# Antibody variants against a TonB C-terminal domain-containing protein

The target is a TonB C-terminal domain-containing protein from Bacteroidota.

Target sequence: MNPDLPVVMVVARDGSRSMFAAAEHSYLREEISKGIPFPDFARICHLEGVVNVRISTDCDGQVTVSDSTGSHPGLLGYVTDCLNSMVLRAEDSKSRDYKLMLKFTMY

Starting VH and VL, each numbered sequentially: VH: EVKLLESGGGLVQPGGSQKLSCAASGFTFSDYSMSWVRQAPGKGLEWIGEILQSGDKKNYTPSLKDKFIISRDNAKNTLYLQMSKVRSEDTALYYCAREEFFSPAYWGQGTTLTVSS VL: DIVMTQAAFSNPVTLGTSASISCRSSKSLPAYGGLAPLYWYLQKPGQSPQLLIYQLSFRFSGVPDRFSSSGSGTDFTLRISRVEAEDVGVYYCAQDYYDPYTFGGGTKLEIK

Modelled complex:
């Protein structure tokens, strides 16, 4: 485990049934986790929590957050801002929707 | 302070149609995904489907999607369930719920639909 | 479709003792870092269901810390330490990884 990064889980309807979907989930998990490091304000204040988001990627890989909930408003806002600035690899040049669960834990 | 009140249940004949409503108060309705869940008498819970904040995206239990249509009116703070071609197995207590963490979190009291000939 | 299996009844418990409620999924759920798409609900007699645990191990607002949950793969457990009379009801697990969102059949907790 890397204490500087959140745990990210990608939720998809068919993710466990496809080799391609499994590789896509691994890519997303890795890139999203690296793009949303544990923020200094949460580390200093010992803030832990969960943020849940639905995102869409467009054909260019631009990420948009369409739904979010979280246990702490500061973490929720931080995650949302990071995601809305993110560009991911656009598989097959198609828009896609994902559900993400992010967990911020202090070690 | 989150309040959800379902209505529109009652007795319906097989093959008929019914529209259930869920009035929401105590929160900003348009900020939340909403879901419907039902419970047949003496049975467990069955997820029907959900509708996202804007109302443009909906997900359904596949076996029910030809019979049920979920909609919302954010100006009226109201969630709807339109049911068609109802059968006796659709007899149940129907709950609306506000989602948090991708799941039904706050539930109404439910409204009963009874399908009998 | 994924099936979430629960025994219909728990063994009756004495007030103040611990209880465990099991849930088994027919397909494996991802679970790592204490995070999994698994949920627990309580439906008290004559009441609507209430969310207890979300995403494997997190207690929903207002839920006492004597409720906890663990598991991975296909086997999940809700634990209730020091059972109280208000804990009587039916406990449902649910999953949100595979379509559709699926509840277990429910386990009734009874007090001796």
């Amino acid at each position: 485990m890397n204490p500087d990064l959140p745990v990210v889980m990608v939720v998809a309807r068919d993710g466990s049934r496809s080799m391609f979907a499994a590789a896509e989930h691994s890519y997303l998990r890795e890139e999203i986790s690296k793009g949303i490091p544990f923020p200094d304000f949460a580390r200093i204040c010992h803030l832990e929590g969960v943020v849940n988001v639905r995102i869409s990627t467009d054909c260019d890989g631009q990420v948009t957050v369409s739904d979010s909930t979280g246990s702490h408003p500061g973490l929720l806002g931080y995650v949302t801002d990071c995601l809305n600035s993110m560009v991911l690899r656009a598989e097959d040049s198609k828009s896609r929707d994902y559900k993400l669960m992010l967990k911020f834990t202090m070690y | 302070e989150v309040k959800l009140l379902e209505s529109g249940g009652g007795l319906v004949q097989p093959g008929g149609s019914q529209k259930l409503s869920c009035a929401a108060s105590g929160f900003t309705f348009s900020d939340y995904s909403m879901s419907w869940v039902r419970q047949a008498p003496g049975k467990g819970l069955e997820w029907i489907g959900e509708i996202l904040q804007s109302g443009d995206k909906k997900n359904y239990t596949p076996s029910l999607k030809d019979k049920f249509i979920i909609s919302r009116d954010n100006a009226k703070n109201t969630l709807y369930l339109q049911m068609s071609k109802v059968r006796s197995e659709d007899t149940a207590l129907y709950y609306c719920a506000r989602e948090e963490f991708f799941s039904p979190a706050y539930w109404g009291q439910g409204t009963t639909l009874t399908v009998s000939s | 479709d994924i099936v979430m299996t629960q025994a219909a009844f728990s063994n009756p418990v004495t007030l103040g003792t611990s209880a465990s409620i099991s849930c088994r999924s027919s397909k494996s759920l991802p679970a790592y870092g204490g995070l999994a798409p698994l949920y627990w609900y309580l439906q008290k007699p004559g009441q609507s269901p209430q969310l207890l645990i979300y995403q494997l191990s997190f207690r929903f607002s207002g839920v006492p810390d004597r409720f906890s949950s663990s598991g991975s793969g296909t086997d999940f457990t809700l634990r209730i330490s020091r059972v109280e009379a208000e804990d009587v009801g039916v406990y449902y697990c649910a999953q949100d990884y595979y379509d559709p969102y699926t509840f277990g059949g429910g386990t009734k907790l009874e007090i001796k």

All structures and outcomes here are computed predictions, and none has been tested by experiment.

1. What happens when the starting design takes VH p.Ser33Ala and VL p.Asp99Trp? The modelled interface holds about level, so the starting design remains the parent. VH Ala33 cannot keep the serine's hydrogen bond to target Asp67. In CDR-L3, the tryptophan trades a salt bridge with target Arg13 for packing against target Gly15, Ser16 and Arg17, while VL Tyr97 picks up target His25. These gains may offset the lost polar contacts.

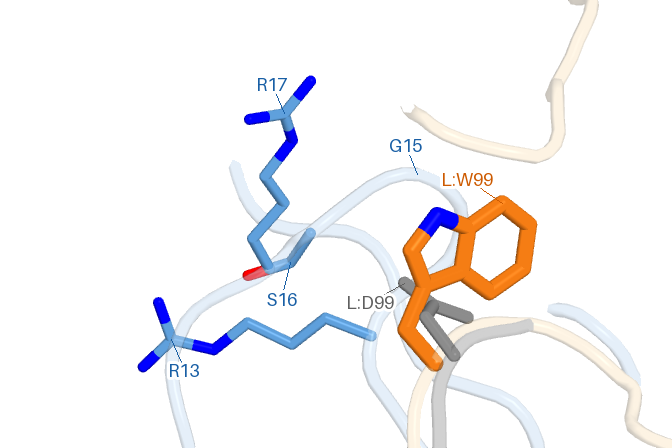
VL p.Asp99Trp is shown with the old side chain gray, the new one orange, and target Arg13, Gly15, Ser16 and Arg17 blue. The close-ups each come from a single predicted structure, whose polar contacts are dashed; the discussion ignores those that don't recur across predictions.

2. How does the parent respond to VH p.Ser33Arg with VL p.Asp99Glu? Its modelled interface deteriorates sharply. The original residues pair with target Asp67 and Arg13, respectively, but the variant cannot be placed reliably. Since glutamate keeps the charge, a bulky arginine near target Arg54 is the likelier cause, though neither replacement is tested alone.

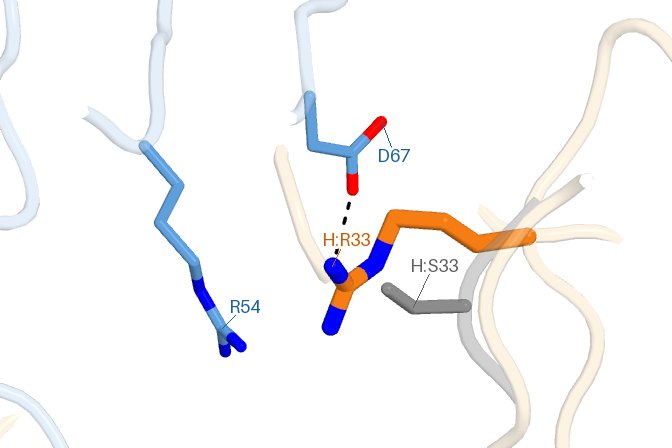
VH p.Ser33Arg is shown with target Arg54 and Asp67.

3. What follows from VL p.Pro30Arg and VL p.Tyr54Lys? The modelled interface deteriorates greatly, leaving no dependable pose. In the parent, the CDR-L1 proline rests on target Met9 and the framework tyrosine only grazes target Ser71. Losing proline's rigidity, or adding positive charge near target Arg29, may be responsible.

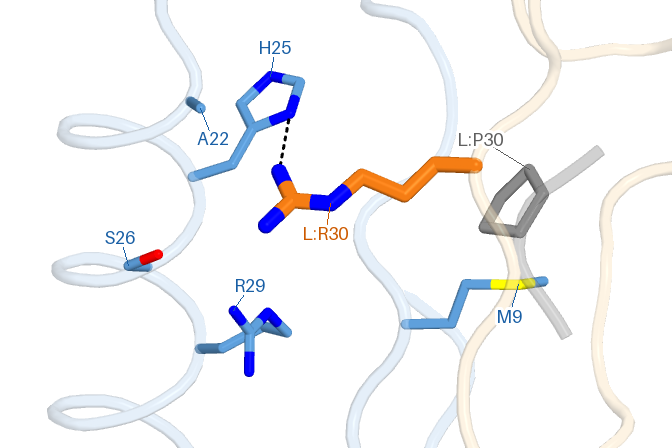
VL p.Pro30Arg appears with target Met9, His25 and Arg29.

4. What do VH p.Glu100Asp and VL p.Pro37Leu do? They improve the modelled interface, and this variant becomes the parent. Either acid at VH 100 only brushes target Thr69. Where the proline hardly reaches target Met9 and Met101, VL Leu37 packs against target Val11 and Met101, plausibly filling a hydrophobic gap. The CDR-L3 backbone also gains hydrogen bonds to target Arg13, although VL Pro30 leaves target Met9 and VL Tyr32 loses its bond to the backbone of target Val8.

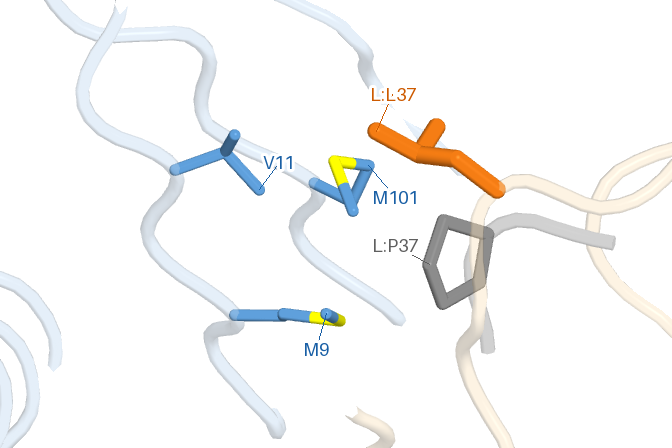
VL p.Pro37Leu is drawn with target Met9, Val11 and Met101.

5. How does a variant with VH p.Asp100Glu and VH p.Phe102Tyr compare? The modelled interface is essentially unchanged, and the parent stays. The glutamate reaches target Thr69, while the tyrosine keeps the ring's packing and adds hydrogen bonds to the backbone of target Val53 and Leu100. VH Phe101, however, stops packing against target Asn52. Burying a hydroxyl may cost about as much as its bonds return.

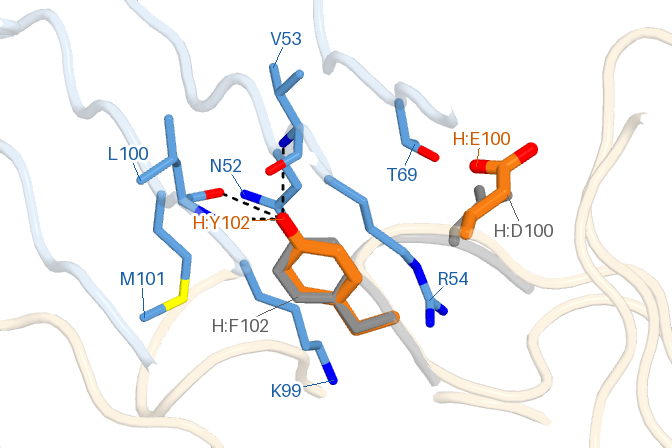
VH p.Phe102Tyr and p.Asp100Glu appear with target Asn52 to Arg54, Thr69 and Lys99 to Met101.

6. What is the effect of VL p.Gly33Arg with VL p.Asp96Asn? The modelled interface improves, and both are carried forward. The arginine keeps glycine's backbone hydrogen bond to target Lys103 and adds packing against target Val7. The asparagine gives up salt bridges to target Arg13 and Lys99, instead hydrogen-bonding to that lysine through both side chain and backbone. Either replacement could account for the gain.

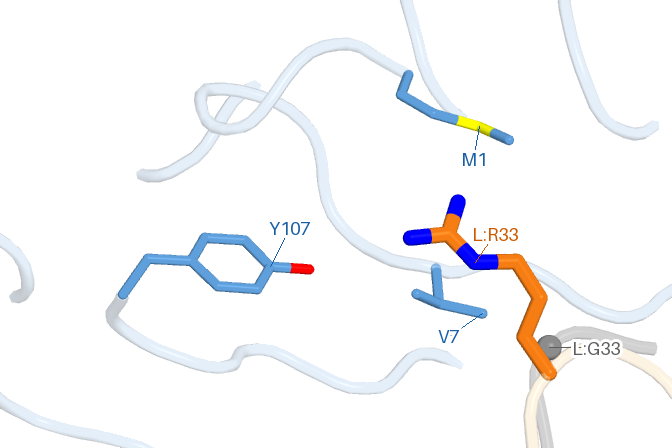
VL p.Gly33Arg is shown with target Met1, Val7 and Tyr107.

7. Where do VH p.Phe102Val and VL p.Asn96Thr lead? They lead to a severe deterioration of the modelled interface, with no trustworthy placement. The parent's CDR-H3 ring lies across target Asn52, Val53, Arg54 and Lys99, a span that valine is probably too short to cover. Threonine may also miss the asparagine's bonds to target Lys99.

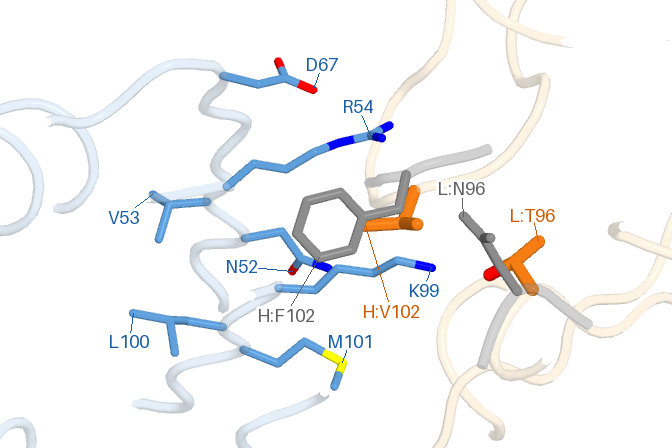
VH p.Phe102Val and VL p.Asn96Thr appear with target Asn52 to Arg54, Asp67 and Lys99 to Met101.

8. What comes of VL p.Gly34Pro and VL p.Asp99Ala? The modelled interface deteriorates. Both sites gain contact: proline meets target Lys103, which glycine hardly reaches, and alanine exchanges a glancing contact with target Arg13 for packing against target Gly15 and Ser16. But the pose shifts, costing VH Phe101 its packing against target Asn52 and Ser71, and VL Tyr32 its contact with target Val7. Those losses seem to outweigh the local gains.

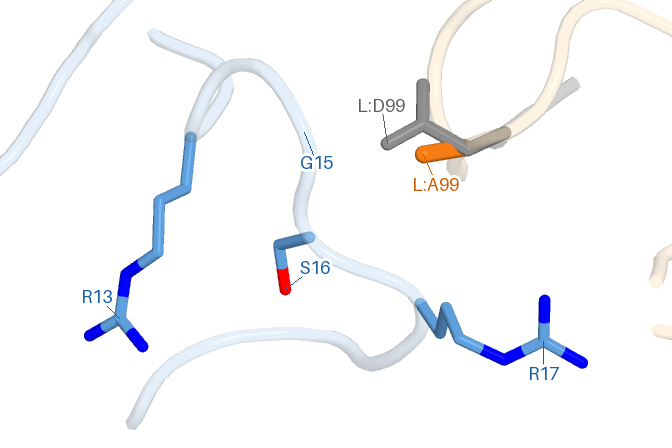
VL p.Asp99Ala is drawn with target Arg13, Gly15, Ser16 and Arg17.

9. How do VL p.Ser28Asn and VL p.Tyr32Asp fare? With this pair, the modelled interface deteriorates. VL 28 makes no lasting contact in either form. The tyrosine covers target Val7, Val8, Met9 and Arg29 and hydrogen-bonds to that arginine, whereas aspartate only skims Val8 and Met9. A short, charged side chain appears ill suited to this largely hydrophobic patch.

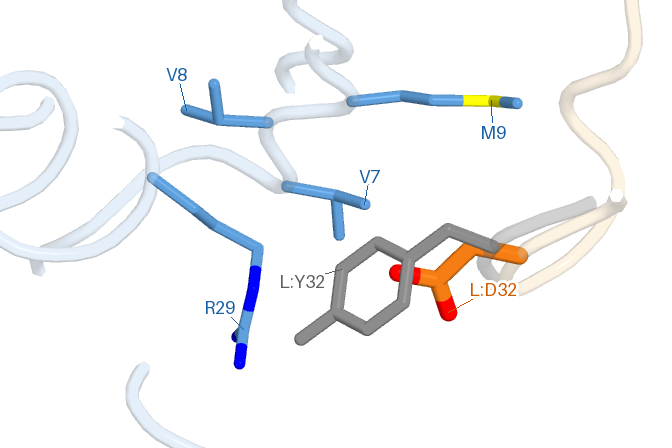
VL p.Tyr32Asp is shown with target Val7, Val8, Met9 and Arg29.

10. What if the parent takes VL p.Arg33Leu and VL p.Leu37Trp? Its modelled interface deteriorates. VL Leu33 lies against target Met1 and Val7 but lacks the backbone bond to target Lys103. The tryptophan extends beyond target Val11 and Met101 to Met9, Lys99 and Leu100, while VH Phe101 loses its packing against target Asn52. The large ring may disturb the surrounding fit, but its effect cannot be separated from the arginine's removal.

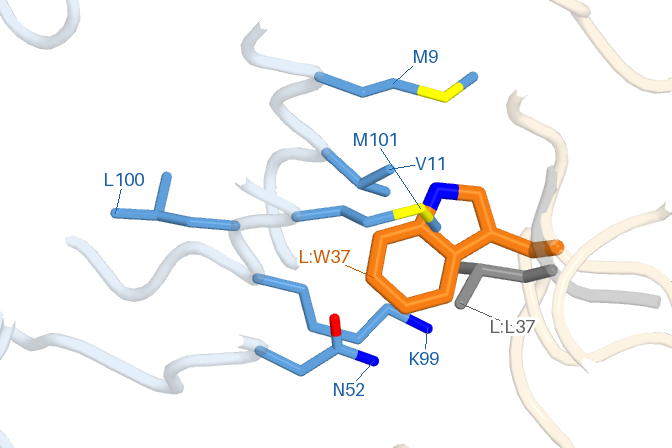
VL p.Leu37Trp appears with target Met9, Val11, Asn52 and Lys99 to Met101.

11. What results from VL p.Tyr32Ser with VL p.Tyr97Lys? The modelled interface deteriorates steeply, and the pose becomes uncertain. In the parent, VL Tyr32 covers target Val7 to Met9 and Arg29, and VL Tyr97 rests on target Val11 and Gly15. A small serine and a charged lysine probably cannot supply the same nonpolar surface.

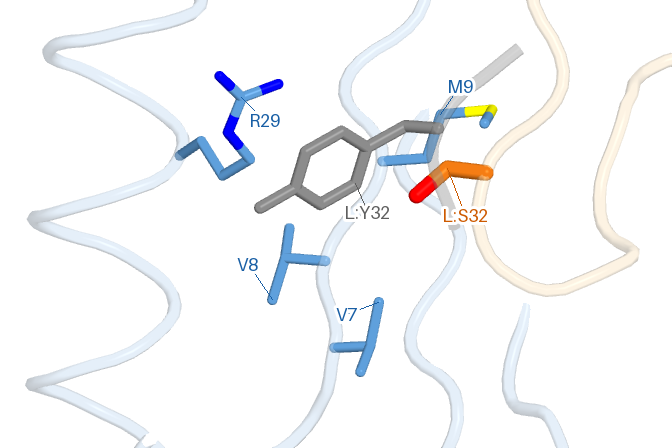
VL p.Tyr32Ser is drawn with target Val7, Val8, Met9 and Arg29.

12. How does VH p.Ser33Ala fare alongside VL p.Ala31Asp? The modelled interface improves, making this variant the parent. VH 33 loses its hydrogen bond to target Asp67, but VH Gln53 gains one. VL 31 merely brushes target Met9 before and after, so the contacts do not readily explain the gain. The same VH replacement brings no net change with another partner in variant 1, and cannot take the credit alone.

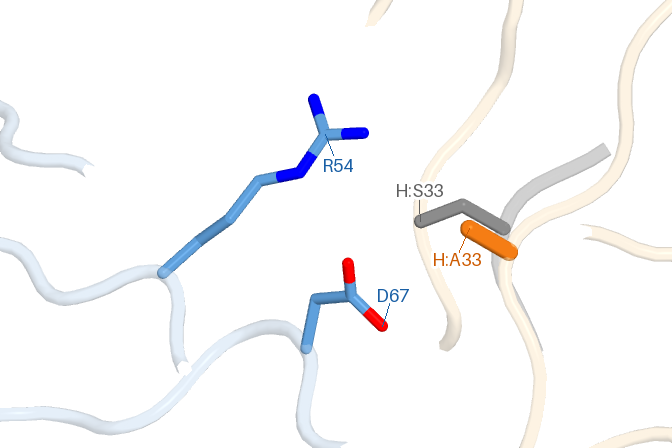
VH p.Ser33Ala is shown with target Arg54 and Asp67.

13. What do VL p.Tyr32Ile and VL p.Tyr54Phe bring? They bring a deterioration in the modelled interface. Isoleucine still meets target Val7, Met9 and Arg29, but loses Val8 and the hydrogen bond to Arg29, suggesting that hydrophobicity alone is insufficient here. VL 54 loses its faint contact with target Ser71, and VH Phe101 gives up both its packing there and its backbone bond to target Asn52.

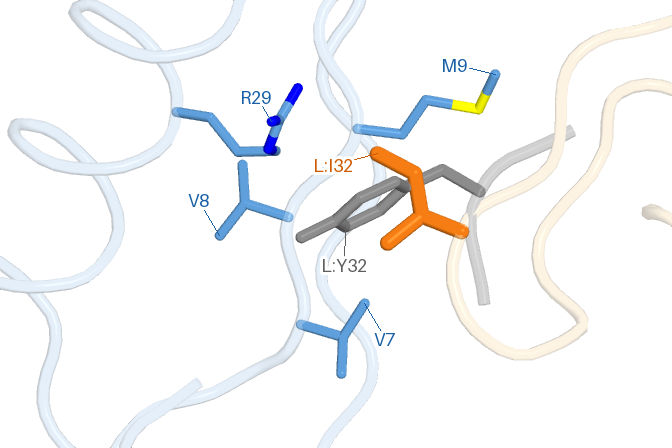
VL p.Tyr32Ile appears with target Val7, Val8, Met9 and Arg29.

14. What happens with VH p.Leu52Met and VL p.Arg33Thr? The modelled interface deteriorates. The CDR-H2 methionine keeps target Arg54 and adds Ser66, while the shorter threonine keeps target Val7 but no longer reaches Met1. Hydrogen bonds from VH Gln53 to target Asp67 and from VH Phe101 to target Asn52 also disappear, perhaps outweighing the new packing.

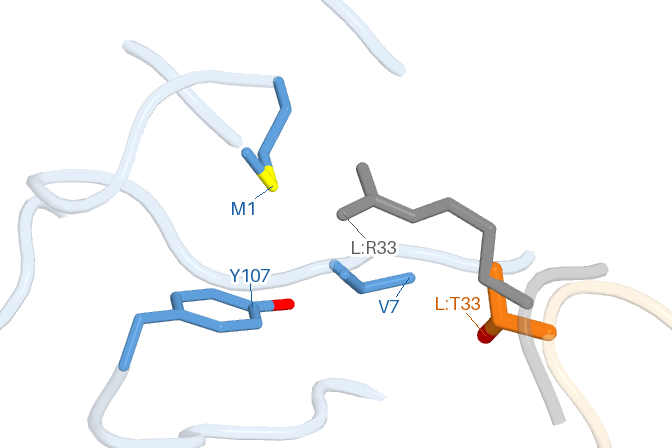
VL p.Arg33Thr is drawn with target Met1, Val7 and Tyr107.

15. How does the parent respond to VH p.Asn59Ala and VH p.Phe101Gly? Here the modelled interface deteriorates. Alanine drops the hydrogen bond to target Arg13. Glycine keeps a backbone bond to target Thr69, but loses the one to Asn52 and the ring's packing against target Asn52, Gly70 and Ser71. Its flexibility may also loosen CDR-H3.

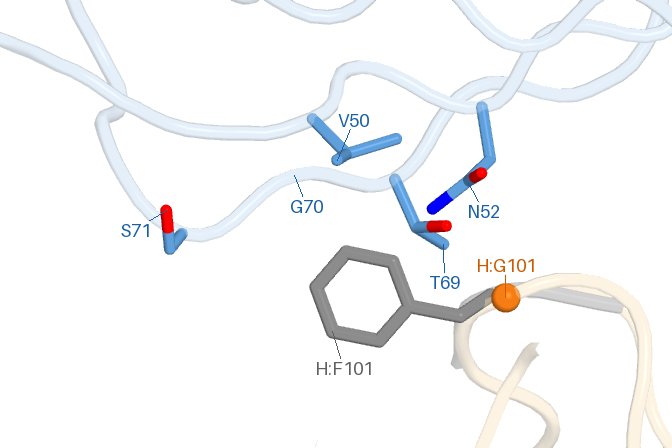
VH p.Phe101Gly is shown with target Val50, Asn52 and Thr69 to Ser71.

16. What follows from VH p.Phe101Tyr with VL p.Arg33Ser? The modelled interface deteriorates sharply. Tyrosine only skims target Asn52, Thr69, Gly70 and Ser71, where phenylalanine packs or makes backbone bonds, so there may be no room for the hydroxyl. The serine could share responsibility: it keeps target Val7 and forms a backbone bond to Lys103, but loses Met1.

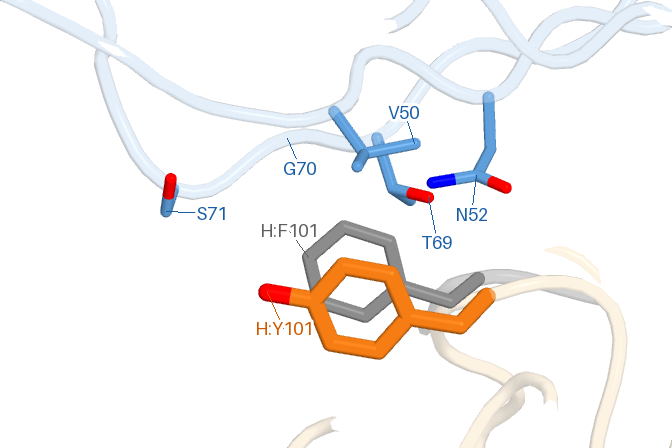
VH p.Phe101Tyr appears with target Val50, Asn52 and Thr69 to Ser71.

The best design overall is variant 12, carrying VH p.Ser33Ala and p.Glu100Asp with VL p.Ala31Asp, p.Gly33Arg, p.Pro37Leu and p.Asp96Asn. Its modelled interface improves greatly on the start and is predicted with confidence.

Final sequences: VH: EVKLLESGGGLVQPGGSQKLSCAASGFTFSDYAMSWVRQAPGKGLEWIGEILQSGDKKNYTPSLKDKFIISRDNAKNTLYLQMSKVRSEDTALYYCAREDFFSPAYWGQGTTLTVSS VL: DIVMTQAAFSNPVTLGTSASISCRSSKSLPDYRGLALLYWYLQKPGQSPQLLIYQLSFRFSGVPDRFSSSGSGTDFTLRISRVEAEDVGVYYCAQNYYDPYTFGGGTKLEIK

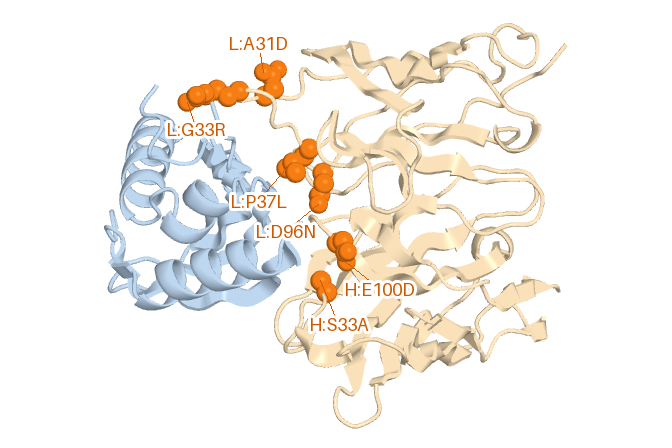
The final complex shows the target in pale blue and the binder in pale orange, with side chains that differ from the start as orange spheres.

Against this target, the predictions favor aromatic side chains lying across its strands. VH 101 suits phenylalanine, against target Asn52, Gly70 and Ser71. VH 102 accepts phenylalanine or tyrosine over target Asn52 to Arg54 and Lys99. VL 32 suits tyrosine, which both covers target Val7 to Met9 and hydrogen-bonds to Arg29. VL Leu35, Leu37 and Tyr97 cover the hydrophobic patch of target Met9, Val11 and Met101.

Around this core, the favored design has a long arginine at VL 33 reaching target Met1 and Val7, and an amide at VL 96 bonding to target Lys99. Salt bridges join VH Glu50 and Glu99 to target Arg54, VH Lys57 to target Asp97, and VL Asp99 to target Arg13, though those VH positions are never varied.

Because replacements always come in pairs, preferences at single positions remain inferences. The predictions disfavor shrinking the central aromatics, adding a hydroxyl at VH 101, shortening VL Arg33, placing arginine at VH 33 or VL 30, and gaining packing elsewhere at the expense of VH Phe101's contact with target Asn52.